Designing a minibinder against an actinomycete DinB family protein

A proline marked one end of the binding site on the target, a DinB family protein from Actinomycetes. It lay in a strand with a glycine and a valine, while the other end of the site was helical and acidic.

Target sequence: MMMAESPTKEQLVKYLQELRDTVLWKLDGLDEYDLRRPLTPTGTSLLGMVKHLADDEFSYFGETFGRPVTDLPWIEGRDSGDQADMFARADESVADIVGWYRSSWEHAAQTLATRDLDAPGVVTWWTHQSVTLGRILLHMAVETARHVGQMDILRESVDGAVGLYADNTNIAPVDHAAHRARVQAIADGFRRS

Starting binder, 88 residues: MRHLTREQYEEIFAQLKREAGEGDYSDEEYQEIIDILVDGYAAIQEAIEATDDEEEARELRKLRRKAAHAIVRVMVAYLEKKREKARQ

Predicted structure:
Amino acid sequence: MMMAESPTKEQLVKYLQELRDTVLWKLDGLDEYDLRRPLTPTGTSLLGMVKHLADDEFSYFGETFGRPVTDLPWIEGRDSGDQADMFARADESVADIVGWYRSSWEHAAQTLATRDLDAPGVVTWWTHQSVTLGRILLHMAVETARHVGQMDILRESVDGAVGLYADNTNIAPVDHAAHRARVQAIADGFRRS
Amino acid sequence: MRHLTREQYEEIFAQLKREAGEGDYSDEEYQEIIDILVDGYAAIQEAIEATDDEEEARELRKLRRKAAHAIVRVMVAYLEKKREKARQ
Repeated sequence: MMMAESPTKEQLVKYLQELRDTVLWKLDGLDEYDLRRPLTPTGTSLLGMVKHLADDEFSYFGETFGRPVTDLPWIEGRDSGDQADMFARADESVADIVGWYRSSWEHAAQTLATRDLDAPGVVTWWTHQSVTLGRILLHMAVETARHVGQMDILRESVDGAVGLYADNTNIAPVDHAAHRARVQAIADGFRRS
Repeated sequence: MRHLTREQYEEIFAQLKREAGEGDYSDEEYQEIIDILVDGYAAIQEAIEATDDEEEARELRKLRRKAAHAIVRVMVAYLEKKREKARQ
């Protein structure tokens, strides 16, 4: 049975879906090496972020509401401390990882379709474990947005590609090399001697 | 819940998870069920920390996940019943 949607719930679900779509857009056009390699000293990779977001979606929209998914291949490695939810293993294809993320959307949709924003859930690893679906939906929108912002910078560092959406860069059409040089020169004036 | 086998814990967690949705328990009865599950979780965690056998640790972590899932299922069922009563 489908609950009547509040305007707030509809808006948050819409924003979350737009963010999810952008996550996948940030992978487009890159080869296997660039998708998997660490792009920061702490080991962050684009495919690792997608897998992490899939794990988050399954946990927060599923497990939190008594609907766990128990057969994801990274759960043991996550729980043992190997951080298996944070990188693409050699035997996990791009299609596998993207597929798990899309599956997490379908799993989340079942929770969202059958519960209102005040519906209770439990996050066992939070200090205040009792939560509502509304709190979780906000949490996941914020979490996904933060990671999209990280992926924006990572993607640009790989091949210069930028943008908020597949067909909207939201970047002024300027001579980027000249602009970068100007910004660098200003910053150089503040170097410690 | 000392000295239970892995299989005994699995049976207890599965039974209590099933019963949470079917029972009309008092607040005290729900709390007792939750306490049993939390105690089981803690005992499993102690066993994980005590073993140096990686295969045993892996199996205990699977059991810990089952305990965690049972705890969430029972707590959510209890919270839903409290919410339904408050709305009447």

Every structure and outcome here reflects a computer model's assessment of the interface, and none was measured in a laboratory.

The starting binder met the target through helix 3. Its Arg58, Arg61 and Arg65 faced the acidic patch around target Glu76 and Asp79. Farther along, binder Val72, Met75, Val76, Leu79 and Glu80 covered the target strand from Pro120 to Val122, and binder Arg83 paired with target Asp116. Each mutant was made from the incumbent, the best design up to that point, and compared with it.

Ser26Asp put a negative charge on binder helix 2, where the serine had no lasting contact with the target. Predicted affinity decreased, and the mutation was dropped. The aspartate made no stable contact either, but binder Arg65 lost its salt bridge to target Glu76. Any link between the two changes was presumably indirect.

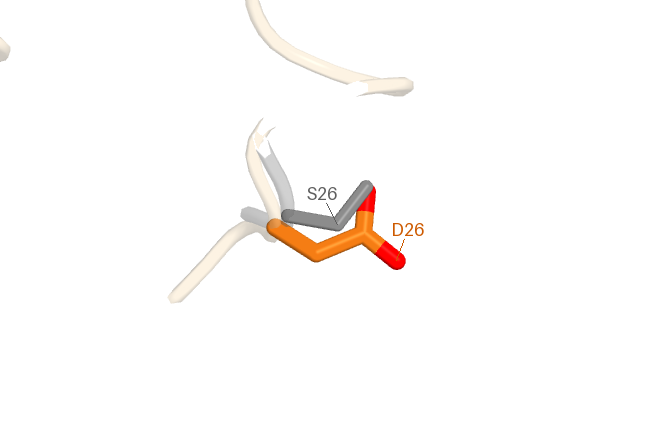
Ser26Asp, with the old side chain gray and the new one orange; target residues, blue in close-ups, are too distant to appear here. Here and below, any dashes link polar atoms that lie close in one sampled model; some don't hold up in repeat predictions, and the text doesn't count them.

Glu80Arg reversed the charge of a helix 3 residue that rested against target Pro120. The mutant underperformed badly in silico and could no longer be placed reliably on the target. Target Arg115 lay nearby, so charge repulsion may have contributed, as may the longer side chain.

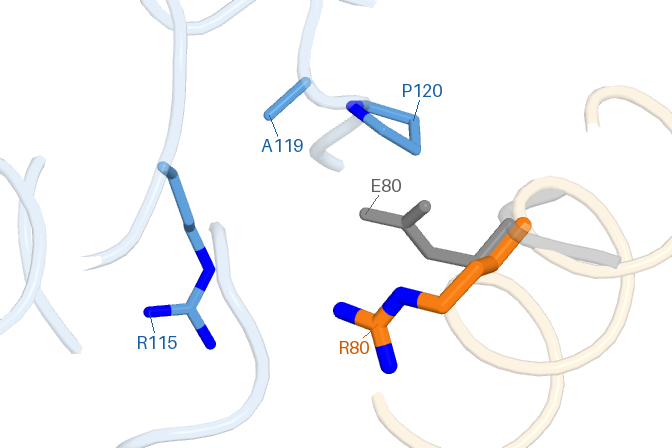
Glu80Arg laid onto the incumbent's pose, with target Arg115, Ala119 and Pro120.

The next mutant combined Glu80Arg with Arg64Pro, which replaced a helix 3 arginine that only grazed target Asp79. The predicted effect was strongly negative, and no dependable binding mode emerged. Proline tends to break helices, but Glu80Arg had caused a large loss alone, so the proline's share was unknown.

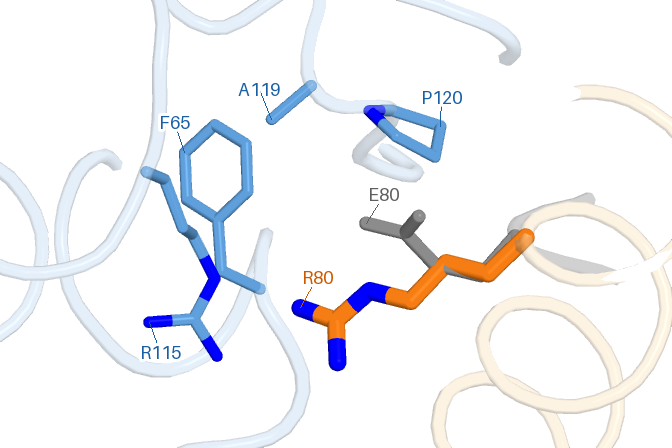
Glu80Arg in the double mutant, overlaid on the incumbent's pose near target Phe65, Arg115, Ala119 and Pro120.

Arg58Lys exchanged one basic side chain for another where helix 3 leaned on target Glu76. Predicted affinity was essentially unchanged, and the starting design remained the incumbent. The lysine kept the contact with Glu76, suggesting that a long, positively charged side chain could serve without arginine's guanidinium group.

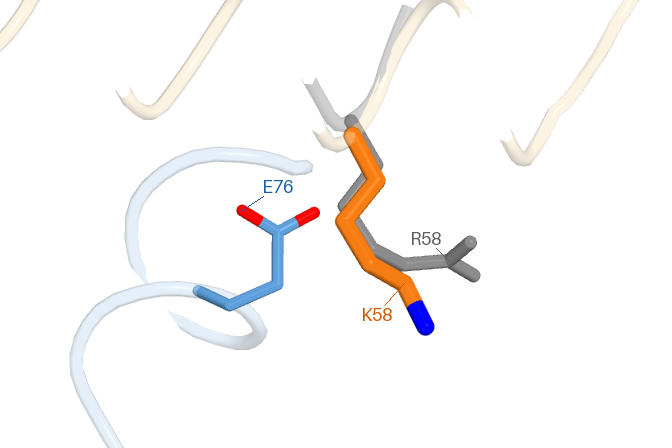
Arg58Lys beside target Glu76.

Arg58Leu gave that same neighbor of target Glu76 a shorter, uncharged side chain. It was predicted to weaken binding greatly, and the binder's placement became uncertain. Since lysine had been tolerated, the likely cause was the loss of positive charge or reach beside the target's carboxylate.

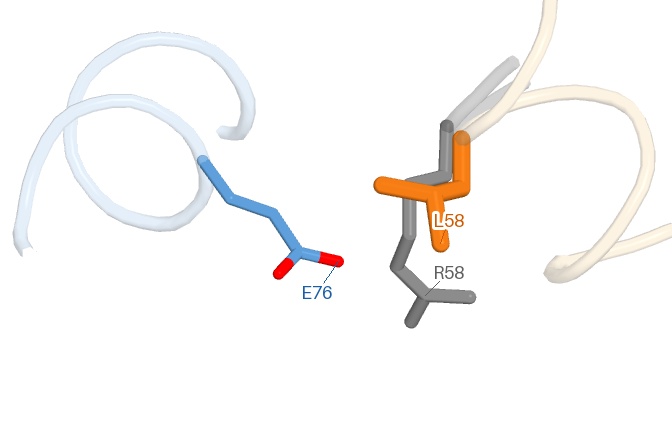
Arg58Leu with target Glu76.

Arg61Leu and His69Arg came together on helix 3. Binder Arg61 had formed a salt bridge with target Glu76 and touched Asp79 and Ser80, while binder His69 had lain against target Glu63 and Pro68. Predicted affinity decreased sharply, leaving no trustworthy pose. Losing the salt bridge was a plausible cause, but arginine might also have fitted poorly in the space of the compact histidine ring.

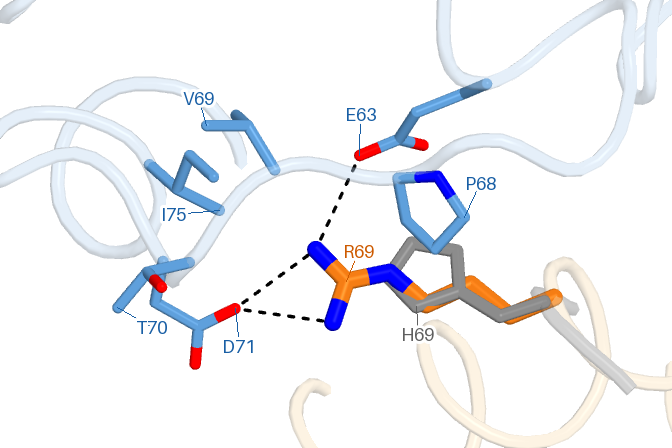
His69Arg among target residues including Glu63, Pro68, Asp71 and Ile75.

Arg65Glu replaced a helix 3 arginine that touched target Ile75 and formed salt bridges with Glu76 and Asp79. This mutant underperformed the incumbent by a wide margin in silico. Its contacts could not be assigned with confidence, but a carboxylate facing those acidic residues probably turned attraction into repulsion.

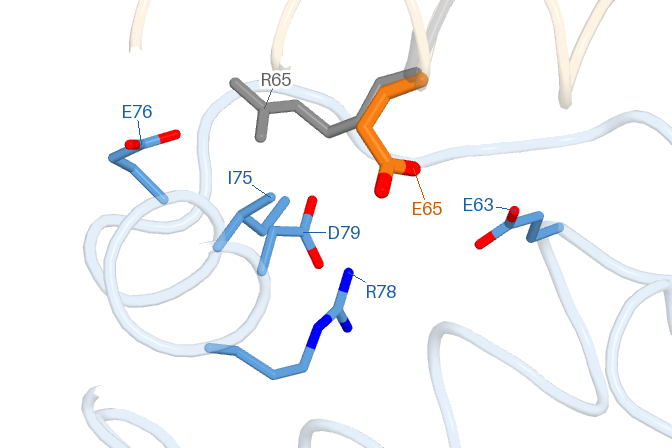
Arg65Glu superimposed on the incumbent's pose, with target Ile75, Glu76 and Asp79 among its neighbors.

Arg61Leu returned alongside Val72Asn, removing the arginine paired with target Glu76 and a helix 3 valine nestled against target Thr64 and Val122. The pair had a large negative predicted effect, and the complex took no reliable form. Asparagine may have been costly to bury against a valine, though neither mutation was tested alone. The starting design was still the incumbent.

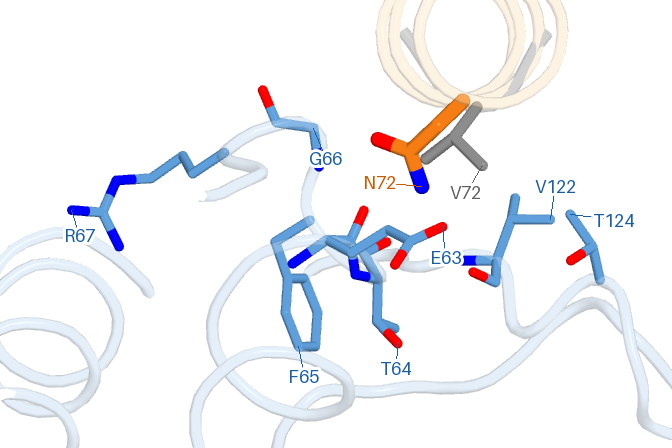
Val72Asn laid onto the incumbent's pose, near target residues including Thr64, Phe65, Val122 and Thr124.

His3Phe, in the binder's N-terminal loop, was paired with Lys81Arg on helix 3. Neither original residue had touched the target consistently. Predicted affinity increased greatly, and this double mutant became the incumbent. The new side chains also lacked steady contacts, yet binder Val38 and Tyr41 now met target His128, and binder Ala68 met target Thr124. The mutations may have adjusted how the binder's helices sat, broadening the interface, but neither could be credited separately.

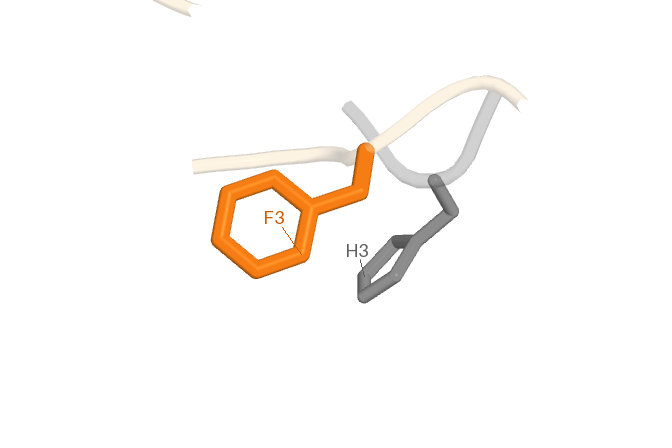
His3Phe, with the earlier binder laid onto the mutant's pose and no target residue near enough to draw.

Arg58Tyr and Leu79Lys altered both ends of the helix 3 interface, where the arginine had contacted target Glu76 and the leucine target Pro120. Together they were predicted to weaken binding severely, and no credible pose remained. Tyrosine, like leucine before it, lacked the positive charge that position 58 seemed to need, while lysine brought a charge to a nonpolar ring. Either could have accounted for the loss.

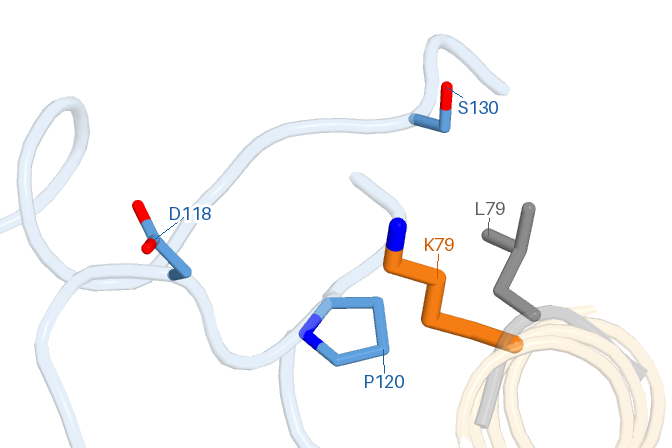
Leu79Lys overlaid on the incumbent's pose, with target Asp118, Pro120 and Ser130.

Leu4Pro changed a residue in the binder's N-terminal loop that had no persistent target contact. The mutant underperformed heavily in silico. Proline made no steady contact of its own, and the recently gained contacts with target His128 and Thr124 disappeared. Its restricted backbone may have disturbed an arrangement of the loop that supported them.

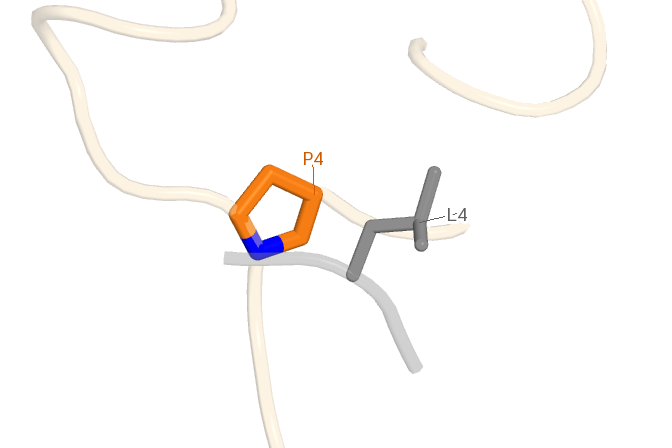
Leu4Pro, with no target residue within drawing distance.

Arg64Glu reversed the charge of the helix 3 residue that just brushed target Asp79. A steep decrease in predicted affinity followed, with no well-defined placement of the binder. Charges act beyond touching distance, so even this peripheral glutamate may have been repelled by the acidic patch.

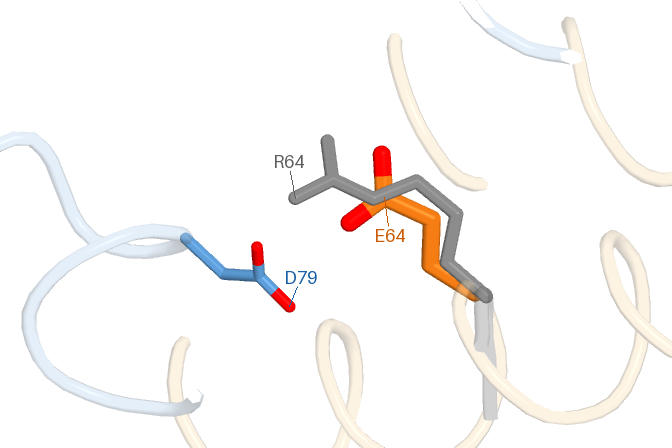
Arg64Glu superimposed on the incumbent's pose beside target Asp79.

Ile71Asn and Arg83Met were made together on helix 3. The isoleucine had rested on target His128, and the arginine had formed a salt bridge with target Asp116 and a hydrogen bond to the backbone of Asp118. The predicted effect was strongly negative, and the pose too uncertain to read. Methionine could supply neither polar interaction and asparagine offered less nonpolar surface, so both may have contributed.

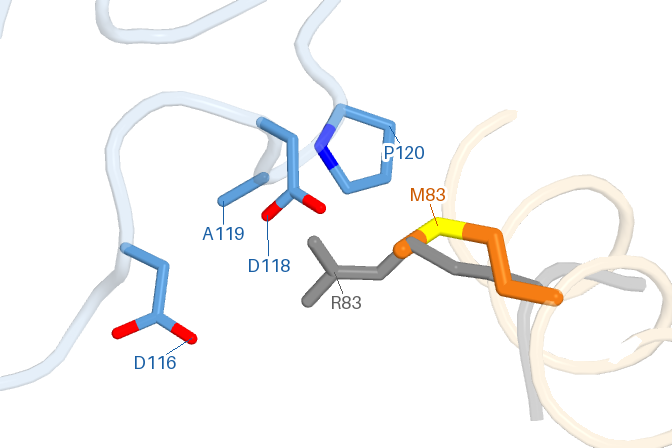
Arg83Met with target Asp116, Asp118, Ala119 and Pro120.

Glu80Val put a small hydrophobic residue in place of the binder glutamate lying against target Pro120. It was predicted to weaken binding substantially, and no convincing pose was found. With both arginine and valine faring poorly, the position seemed to depend on glutamate's charge or shape. Valine's low helix propensity may have added to the cost.

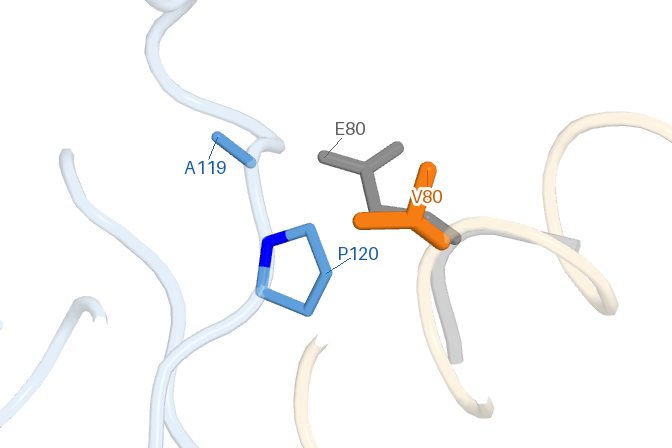
Glu80Val next to target Ala119 and Pro120.

Ile71Met and Glu80Asp kept the chemical class of the binder residues touching target His128 and Pro120, respectively. In silico, the mutant underperformed by a large margin. Binder Asp80 still reached Pro120, but Met71 lay against target Thr124 instead of His128. Binder Val38 and Tyr41 also left His128, and Arg58 left target Glu76. Side-chain shape apparently mattered at one or both positions, since preserving charge and hydrophobicity was not enough.

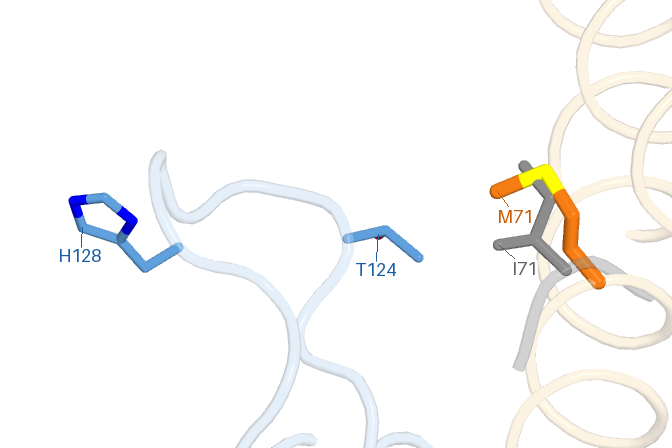
Ile71Met with target Thr124 and His128.

Glu32Arg reversed a charge on binder helix 2 at a position with no regular target contact. Predicted affinity decreased markedly. The arginine found no steady partner on the target. Binder Arg65 gained packing against target Asp79, and binder Val72 against target Thr64, but binder Val38, Tyr41 and Ala68 lost their hold on target His128 and Thr124. The contacts did not reveal how the mutation caused this rearrangement.

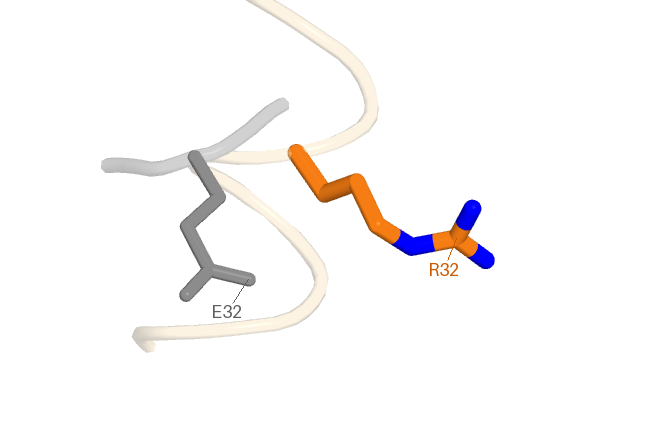
Glu32Arg, with no target residue close enough to show.

Leu63Ala shortened a helix 3 side chain that had not engaged the target steadily. The mutant outperformed the incumbent in silico and replaced it. Ala63 made no stable target contact, but the pose shifted, bringing binder Arg2 against target Trp125, Phe3 against Asp79 and Leu4 against Thr124. Binder Val38 and Tyr41 gave up target His128, and Arg61 no longer touched target Asp79. The smaller side chain may have let the binder settle differently and present its N-terminal loop.

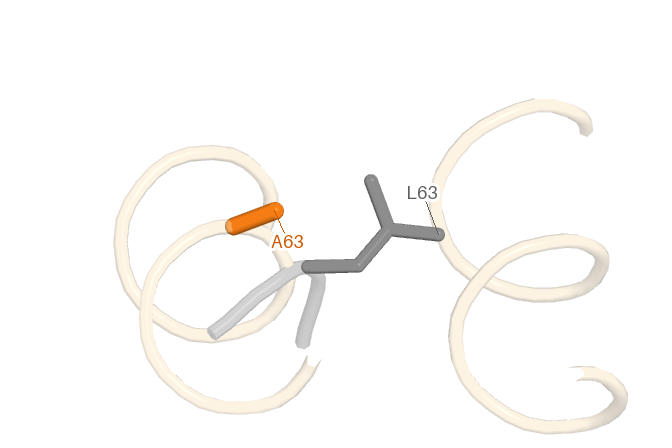
Leu63Ala, with no target residue in drawing range.

That mutant was the best design overall, carrying His3Phe, Leu63Ala and Lys81Arg. Its predicted affinity was far above that of the starting design, and its interface was modelled with confidence.

Final binder sequence: MRFLTREQYEEIFAQLKREAGEGDYSDEEYQEIIDILVDGYAAIQEAIEATDDEEEARELRKARRKAAHAIVRVMVAYLERKREKARQ

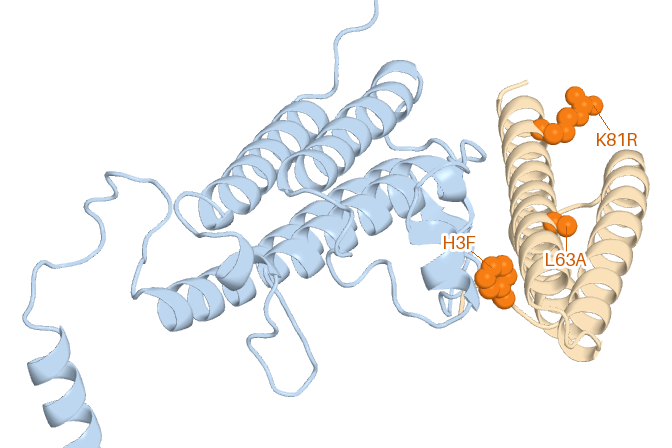
The whole final complex, with the target pale blue, the binder pale orange and the side chains that differ from the start as orange spheres.

Taken together, the predictions favored a binder whose helix 3 brought positive charge to target Glu76 and Asp79. Binder position 58 accepted arginine or lysine, and in the final design Arg61 paired with Glu76 and Arg65 with Asp79. Along the same helix, His69 lay against target Glu63 and Pro68, and Arg73 hydrogen-bonded to the backbone of target Gly66. Nonpolar Met75, Val76 and Leu79 covered the target strand from Pro120 to Val122, with binder Glu80 beside the proline and Arg83 paired with target Asp116. Single mutations supported the preferences at binder positions 58, 64, 65 and 80, whereas the others rested on double mutants or on modelled contacts alone.

The predictions disfavored glutamate at binder position 64 or 65, an uncharged residue at 58, every replacement tried for Glu80, and proline at 4. Changing the charge at helix 2 positions 26 and 32 was also costly. Both gains came from positions that had no steady target contact beforehand, and both coincided with new packing around target Thr124. The favored design thus kept the charged and nonpolar face of helix 3 and extended it, with the N-terminal loop reaching target Thr124 and Trp125, and helix 1 residues Ile12 and Leu16 reaching target Gln129 and Ser130.